The target was a nucleotidyltransferase from an unclassified member of the Planctomycetota.

Target sequence: MGNTRKNRVSKIQKDIKAEPIVRKLQLHRRQIKKLGVKQLGLFGSAARGNMRKNSDVDVVVKFDKTTYRRYLSLKTLLEDILGRDVDLLTMPSVRGRLKEQVMKDYINVSTY

Starting binder sequence: SVEEVEAYLVRLIRRAAARLLERQEREGLTEDEILEILIRIDREIERYLRREGLGSDDVRRLRRKNERLLERIFIRLERRR

Modelled complex:
């Protein structure tokens, strides 16, 4: 497939190392949206593209309304999609030094 | 054994639930505070299960059981806010 040049160029320039994870998550956006997700992002080694073989994928989420059921459902869905354990944070929990760590490598996967 | 691990986790979760209900009654926890505490408990349980060396099917079954218990605790606390 020749691809959408605008989207591909933007992703290649910024997100080359994270593209497989980002693409997998974007292919399942309908399921993710049904869980009330407004924004989904990667951070940490997954965003940098230097994950160890058995590393968790670091993900941060913003829900329209946060509930534990939605948190667990999303965590399970992401692990099923990626075939790896996911370390899922909610946006409100990202404060102080953690915010600096998250935003340092942050890659926006999708806005819903 | 799997049965011993399962019994331990049920006791752990029930004890955490009792403390959270007491704290909610005393202080009135926000939704975000409740969620943060439950996520912390969930991560502690995952660490424990990884140390116990159980088979993958047993780990998966216990994870799902514990997640259901924690979800019930959250719903109960949410109703009391």
């Amino acid at each position: 497939m020749g691809n959408t040049r605008k989207n591909r160029v933007s992703k290649i320039q910024k997100d080359i190392k994270a593209e497989p994870i980002v693409r997998k998550l974007q292919l399942h956006r309908r399921q993710i949206k049904k869980l009330g997700v407004k924004q989904l992002g990667l951070f940490g080694s997954a965003a940098r593209g230097n994950m160890r073989k058995n590393s968790d994928v670091d993900v941060v989420v913003k829900f329209d309304k946060t509930t534990y059921r939605r948190y667990l459902s999303l965590k399970t869905l992401l692990e099923d999609i990626l075939g790896r354990d996911v370390d899922l944070l909610t946006m409100p929990s990202v404060r102080g030094r953690l915010k600096e760590q998250v935003m340092k490598d942050y890659i926006n996967v999708s806005t819903y | 054994s799997v049965e011993e691990v399962e019994a331990y986790l049920v006791r752990l979760i029930r004890r955490a639930a009792a403390r959270l209900l007491e704290r909610q009654e005393r202080e009135g926890l926000t939704e975000d505070e409740i969620l943060e505490i439950l996520i912390r408990i969930d991560r502690e349980i995952e660490r424990y299960l990884r140390r116990e060396g159980l088979g993958s099917d047993d780990v998966r079954r216990l994870r799902r059981k514990n997640e259901r218990l924690l979800e019930r605790i959250f719903i109960r606390l949410e109703r009391r806010r």

All structures and binding outcomes described here were predicted by computation, not measured.

## Mutant 1: R43N

R43, on the binder's second helix, formed a salt bridge with target D87. Swapping it for asparagine was predicted to destabilize the complex, and the starting design remained the running best. No reliable binding pose emerged, perhaps because a short, neutral amide could not replace the ion pair.

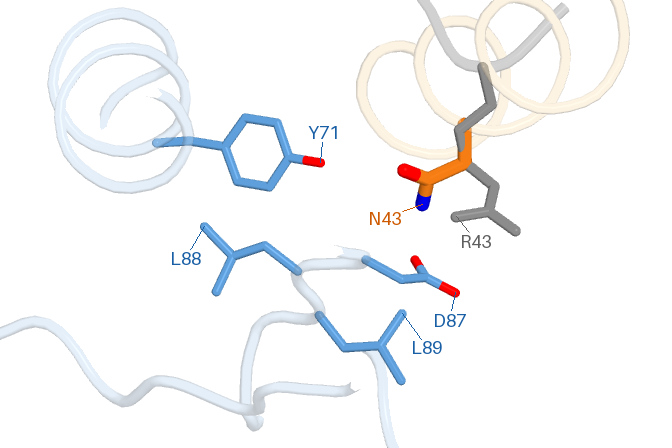
R43N, with the old side chain in gray, the new one in orange, and target Y71, D87, L88 and L89 in blue. The close-ups each come from a single predicted structure, whose polar contacts are dashed; the text counts only contacts that most of the models share.

## Mutant 2: R43L

R43L put a hydrophobic side chain in place of the same partner of target D87. This mutant scored below the starting design and could not be placed on the target with confidence. The two results suggested that the starting pose relied on arginine's charge or reach.

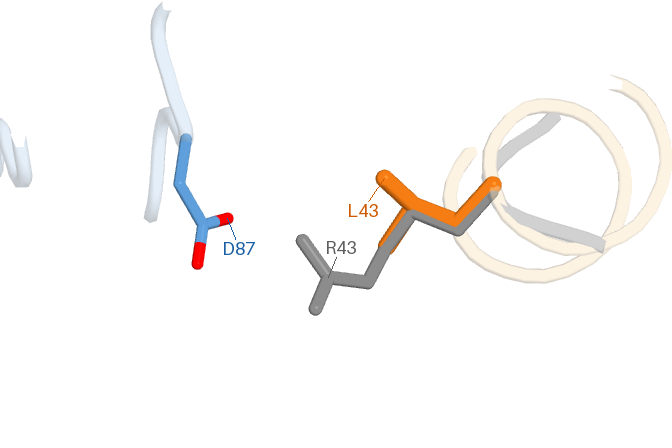
R43L, overlaid on the earlier pose, with target D87.

## Mutant 3: E67L

Binder E67, on the third helix, rested against target L72. With leucine in its place, the mutant scored about level with the running best and was not kept. L67 touched the same residue, so the contact apparently needed only the aliphatic carbons that both side chains offer.

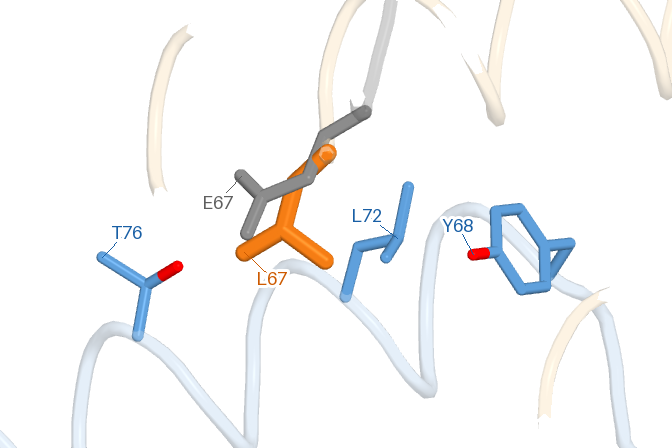
E67L with target Y68, L72 and T76.

## Mutant 4: V10E/I39L

Binder V10, on the first helix, had no lasting contact with the target, while I39, on the second, lay against target Y68 and Y71. V10E/I39L was predicted to stabilize the complex and became the running best.

E10 stayed out of the interface, L39 kept only the Y71 contact, and the pose shifted. Binder D32 gained a hydrogen bond to target T66 and packing against P92, and binder L35 reached target Y71. Salt bridges from binder R43, E46 and R50 to target D87, K75 and D56, respectively, were lost. The new fit may have outweighed those ion pairs, which often contribute little when exposed to water, though neither swap was tested alone.

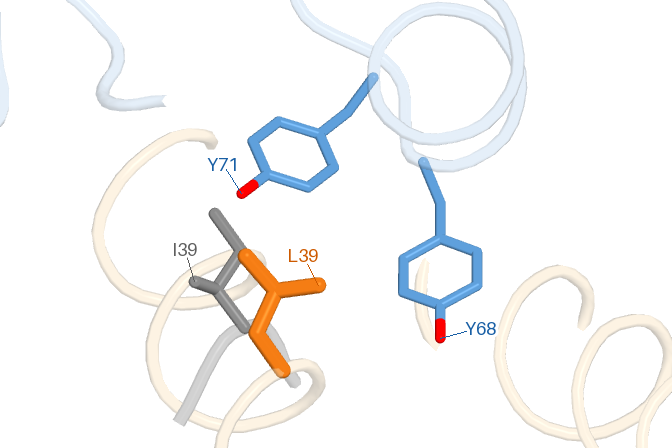
I39L with target Y68 and Y71.

## Mutant 5: L70Y/E71K

On the binder's third helix, L70 touched target Y68, and E71 lay against Y68 and R69, forming a salt bridge with the latter. L70Y/E71K scored far below the running best and gave no dependable pose. Lysine probably turned attraction to R69 into repulsion, and tyrosine may have crowded Y68.

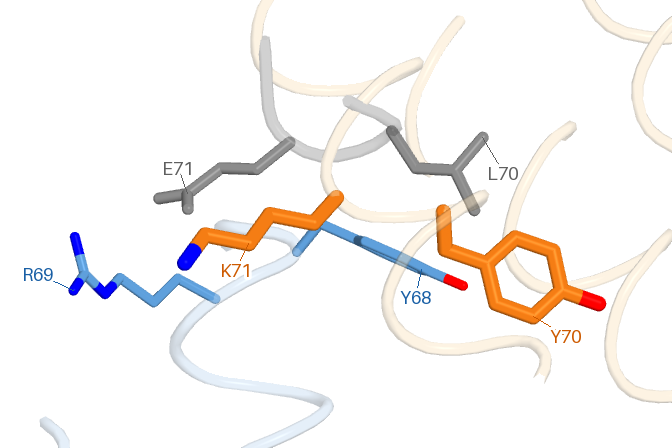
L70Y/E71K with target Y68 and R69.

## Mutant 6: E36Q/E44A

E36Q/E44A removed two negative charges from the binder's second helix, where E36 only grazed target S93 and E44 had no regular partner. The pair was predicted to stabilize the complex greatly, and both swaps were carried forward.

Q36 hydrogen-bonded to target T90 and settled against S93. A44 made no lasting contact, and binder D32 lost its hydrogen bond to target T66. An amide can donate as well as accept hydrogen bonds and is cheaper to bury than a carboxylate, which may explain the fit of Q36. A contribution from E44A could not be excluded.

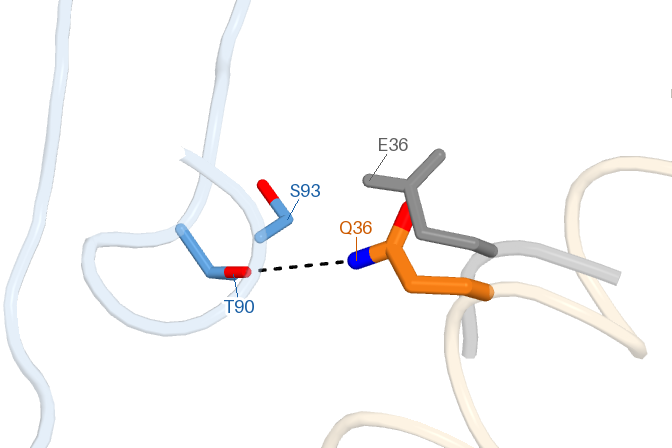
E36Q with target T90 and S93.

## Mutant 7: E31D

Binder E31, near the start of the second helix, brushed target K65 and T66. E31D, which kept the charge and removed a methylene group, scored above the running best and replaced it. D31 formed a salt bridge with K65. The shorter side chain probably positioned its carboxylate better, with less flexibility to lose on binding.

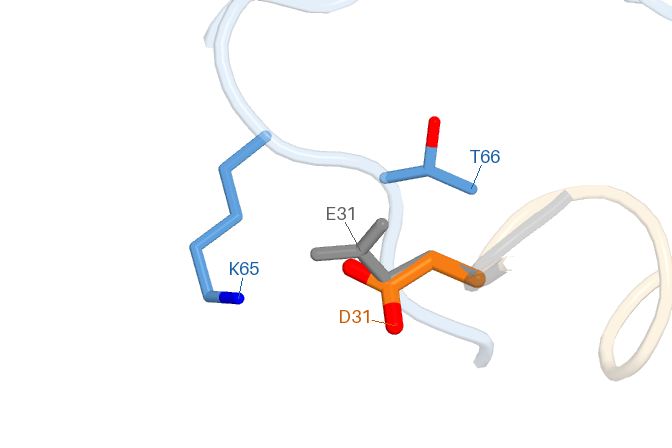
E31D with target K65 and T66.

## Mutant 8: L12Q

L12, on the binder's first helix, had no persistent contact with the target. Swapping it for glutamine left the predicted stability essentially unchanged, and the running best stood. Q12 also lay outside the interface, which likely explained the indifference.

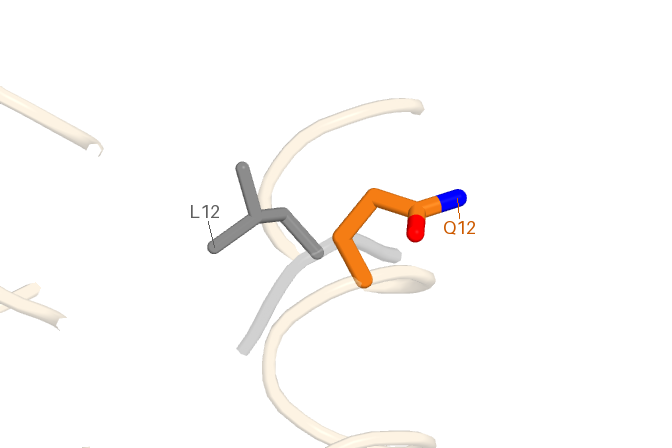
L12Q, with no target residue near enough to be drawn.

## Mutant 9: E71T

Binder E71 lay along target R69 and paired with its charge. E71T was predicted to destabilize the complex severely. Threonine only skimmed target Y68 and R69, and renewed packing of binder L39 against Y68 did not compensate. This single swap suggested that position 71 needed a long, acidic side chain to engage the arginine.

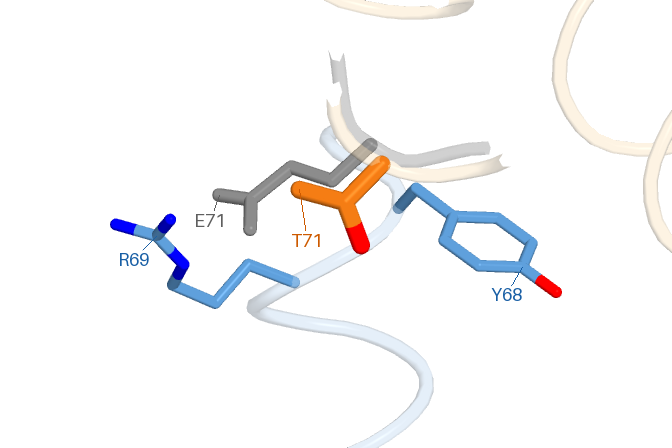
E71T with target Y68 and R69.

## Mutant 10: D32M/L35V

In the running best, binder D32 hydrogen-bonded to target T90 and touched P92, while binder L35 sat among target T66, Y68 and Y71. D32M/L35V scored far below that design, and its placement was uncertain. Methionine is a poor hydrogen-bond partner, and the shorter valine might not span leucine's site, so either swap could have been responsible.

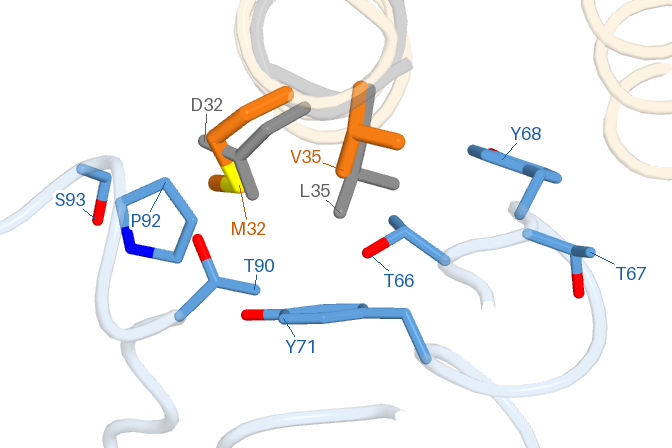
D32M/L35V, overlaid on the earlier pose, with target residues including T66, Y68, Y71, T90 and P92.

## Mutant 11: Q36N/L70I

Q36N/L70I shortened the binder amide that met target T90 and S93 and moved the branch point of a leucine touching target Y68. The pair was predicted to destabilize the complex sharply, leaving no well-defined pose. Asparagine may have fallen short of T90, although this mutant could not separate the two swaps.

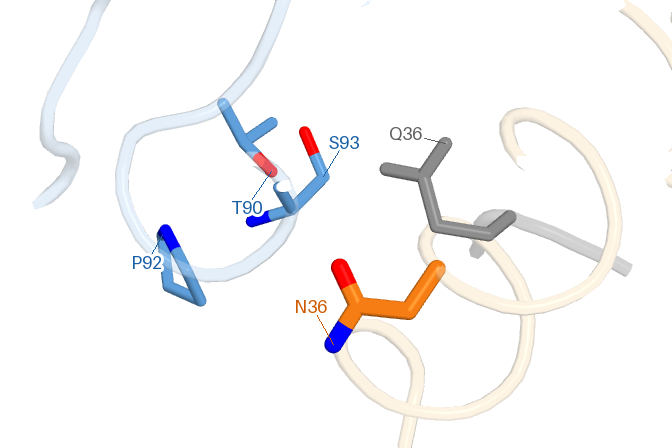
Q36N with target T90, P92 and S93.

## Mutant 12: D32G/E78Y

Binder D32 engaged target T90 and P92, and E78, on the binder's third helix, formed a salt bridge with target K65. D32G/E78Y scored far below the running best. No trustworthy pose was found, plausibly because each swap removed a carboxylate that had a partner; glycine also tends to weaken helices.

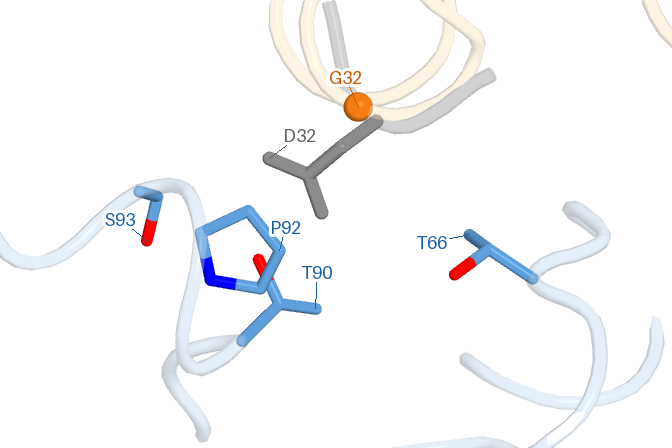
D32G, overlaid on the earlier pose, with target T66, T90, P92 and S93.

## Mutant 13: D32T/Q36Y

D32T/Q36Y replaced both binder residues that hydrogen-bonded to target T90. A large destabilization was predicted, and the binding geometry was unresolved. Both new side chains carry hydroxyl groups, so hydrogen-bonding ability alone seemed insufficient without a matching length, shape or charge.

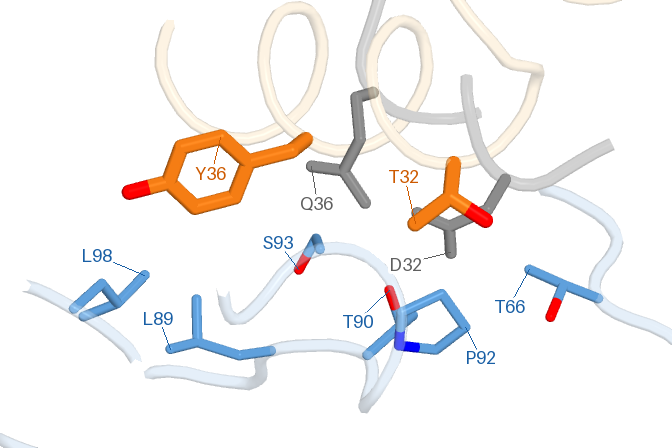
D32T/Q36Y with target residues including T66, T90, P92 and S93.

## Mutant 14: Q36Y/E71Q

Binder Q36 met target T90 and S93, and binder E71 paired with target R69. Q36Y/E71Q scored far below the running best, with no credible pose to inspect. Glutamine preserved the length of E71 but could not form its salt bridge, and the ring at position 36 may have been too bulky.

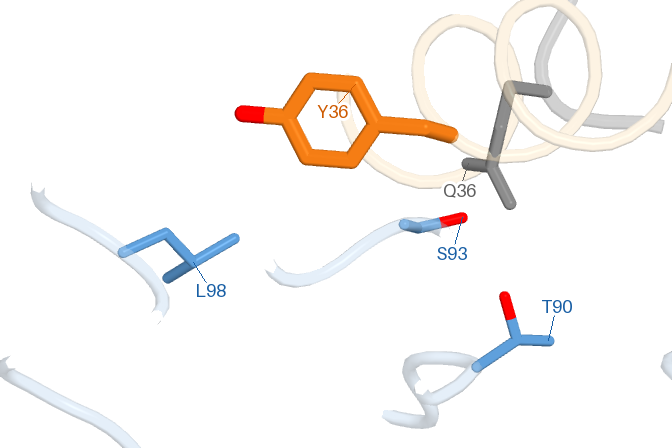
Q36Y with target T90, S93 and L98.

## Mutant 15: D32G/L38M

On the binder's second helix, D32 contacted target T90 and P92, and L38 leaned on target Y68. D32G/L38M was predicted to destabilize the complex heavily, and no firm pose emerged. Every mutant lacking D32 had fared badly, which pointed to the aspartate, but each had also carried a second swap.

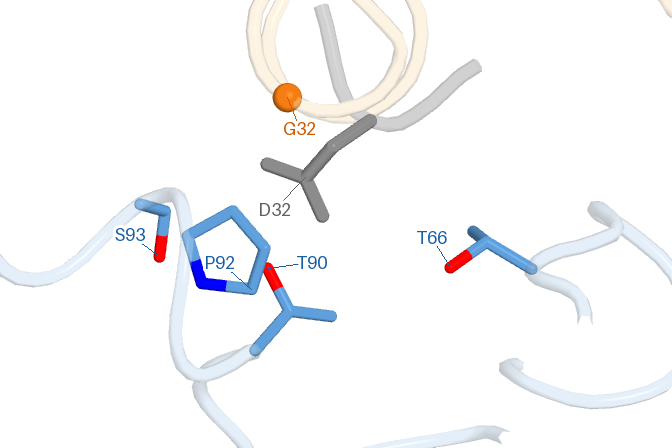
D32G, overlaid on the earlier pose, near target T66, T90, P92 and S93.

## Mutant 16: Q36F/E78K

Q36F/E78K exchanged the binder's amide beside target T90 and S93 for a nonpolar ring and reversed a charge paired with target K65. It scored far below the running best and could not be positioned reliably. Loss of the T90 hydrogen bond and repulsion between the lysines were both plausible causes.

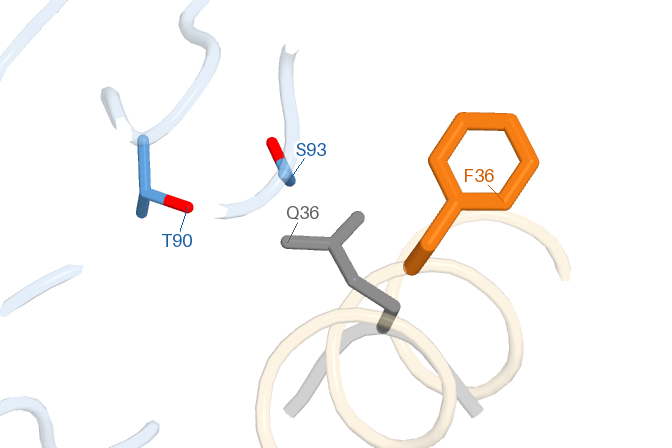
Q36F with target T90 and S93.

## Mutant 17: F74D

F74, on the binder's third helix, laid its ring against target T67 and Y68. Swapping it for aspartate was predicted to stabilize the complex, and this mutant became the running best.

D74 still touched Y68 and also hydrogen-bonded to its backbone. Elsewhere, binder D31 gained packing against target T66, and binder L39 returned to Y68. Because Y68 lay at the start of a target helix, where backbone NH groups often lack partners, the carboxylate may have acted as a cap. Its smaller size may also have allowed a closer approach.

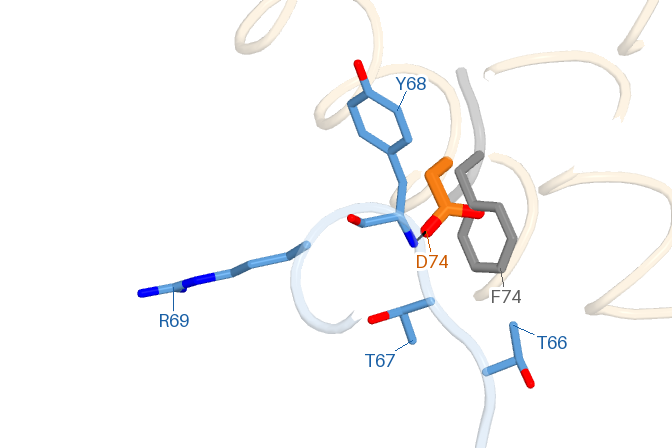
F74D with target T66, T67, Y68 and R69.

## Mutant 18: L70I

Binder L70, which flanked target Y68, was swapped for its isomer isoleucine. The mutant scored on a par with the running best and was not adopted. I70 preserved the contact, suggesting that either aliphatic shape fitted. This made Q36N the likelier cause of the loss in Q36N/L70I, although that pair had been tested before F74D.

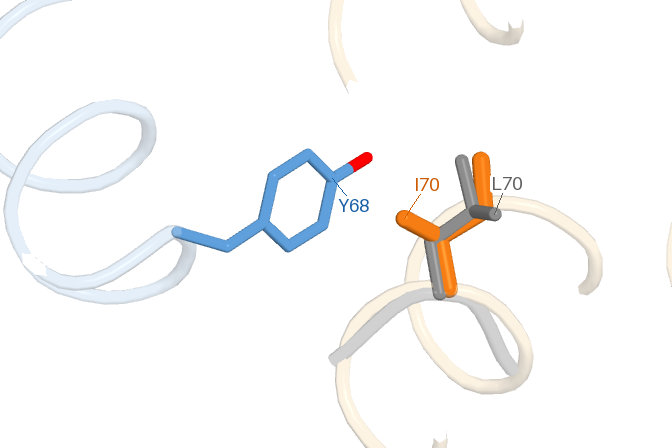
L70I with target Y68.

## Mutant 19: L35K/L38I

Binder L35 nestled among target T66, Y68 and Y71, and binder L38 adjoined Y68. L35K/L38I was predicted to destabilize the complex greatly and yielded no convincing pose. Burying a lysine's charge was a likely cost, though the β-branched isoleucine may have added to it.

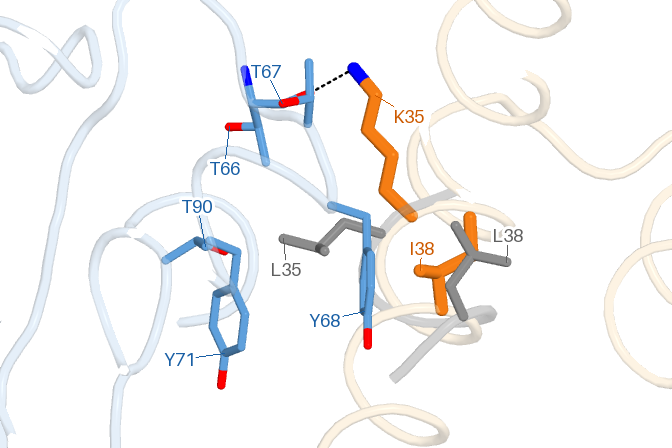
L35K/L38I with target T66, T67, Y68, Y71 and T90.

## What the target wants from a binder

The best design overall was mutant 17, which carried V10E/E31D/E36Q/I39L/E44A/F74D and scored far above the starting design, with a confidently predicted interface.

Final binder sequence: SVEEVEAYLERLIRRAAARLLERQEREGLTDDEILQILLRIDRAIERYLRREGLGSDDVRRLRRKNERLLERIDIRLERRR

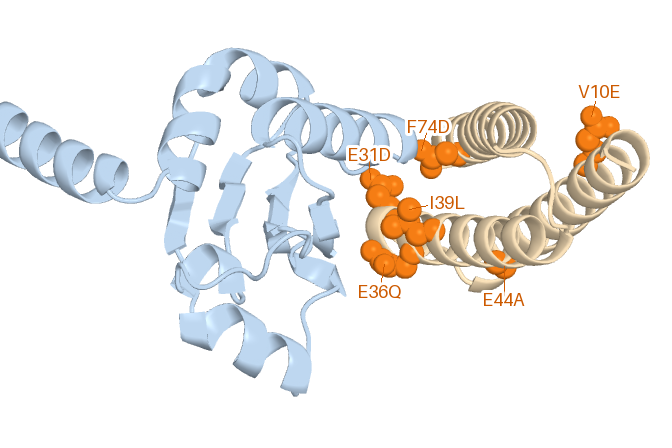
The final complex, with the target in pale blue, the binder in pale orange, and side chains that differ from the start as orange spheres.

The predictions favored an aliphatic cradle for target Y68, formed by binder L35, L38, L39 and L70, with L35 and L39 also reaching target Y71. Isoleucine was tolerated at binder position 70, and either glutamate or leucine at 67 could rest on target L72.

Around this core, they favored closely fitted polar groups on the binder: aspartate at 31 for target K65, aspartate at 32 and glutamine at 36 for target T90, glutamate at 71 for target R69, and aspartate at 74 for the backbone of target Y68. Single swaps supported the choices at 31, 71 and 74, whereas those at 32 and 36 rested on paired swaps. Binder E78 stayed against K65 at the rim, while the early salt bridge from binder R43 became dispensable once the pose shifted.

The predictions disfavored giving up the acid at 71. With less certainty about the individual swaps, they also argued against removing D32, putting a shorter or aromatic side chain at 36, shrinking or charging L35, and placing lysine opposite target K65 or R69.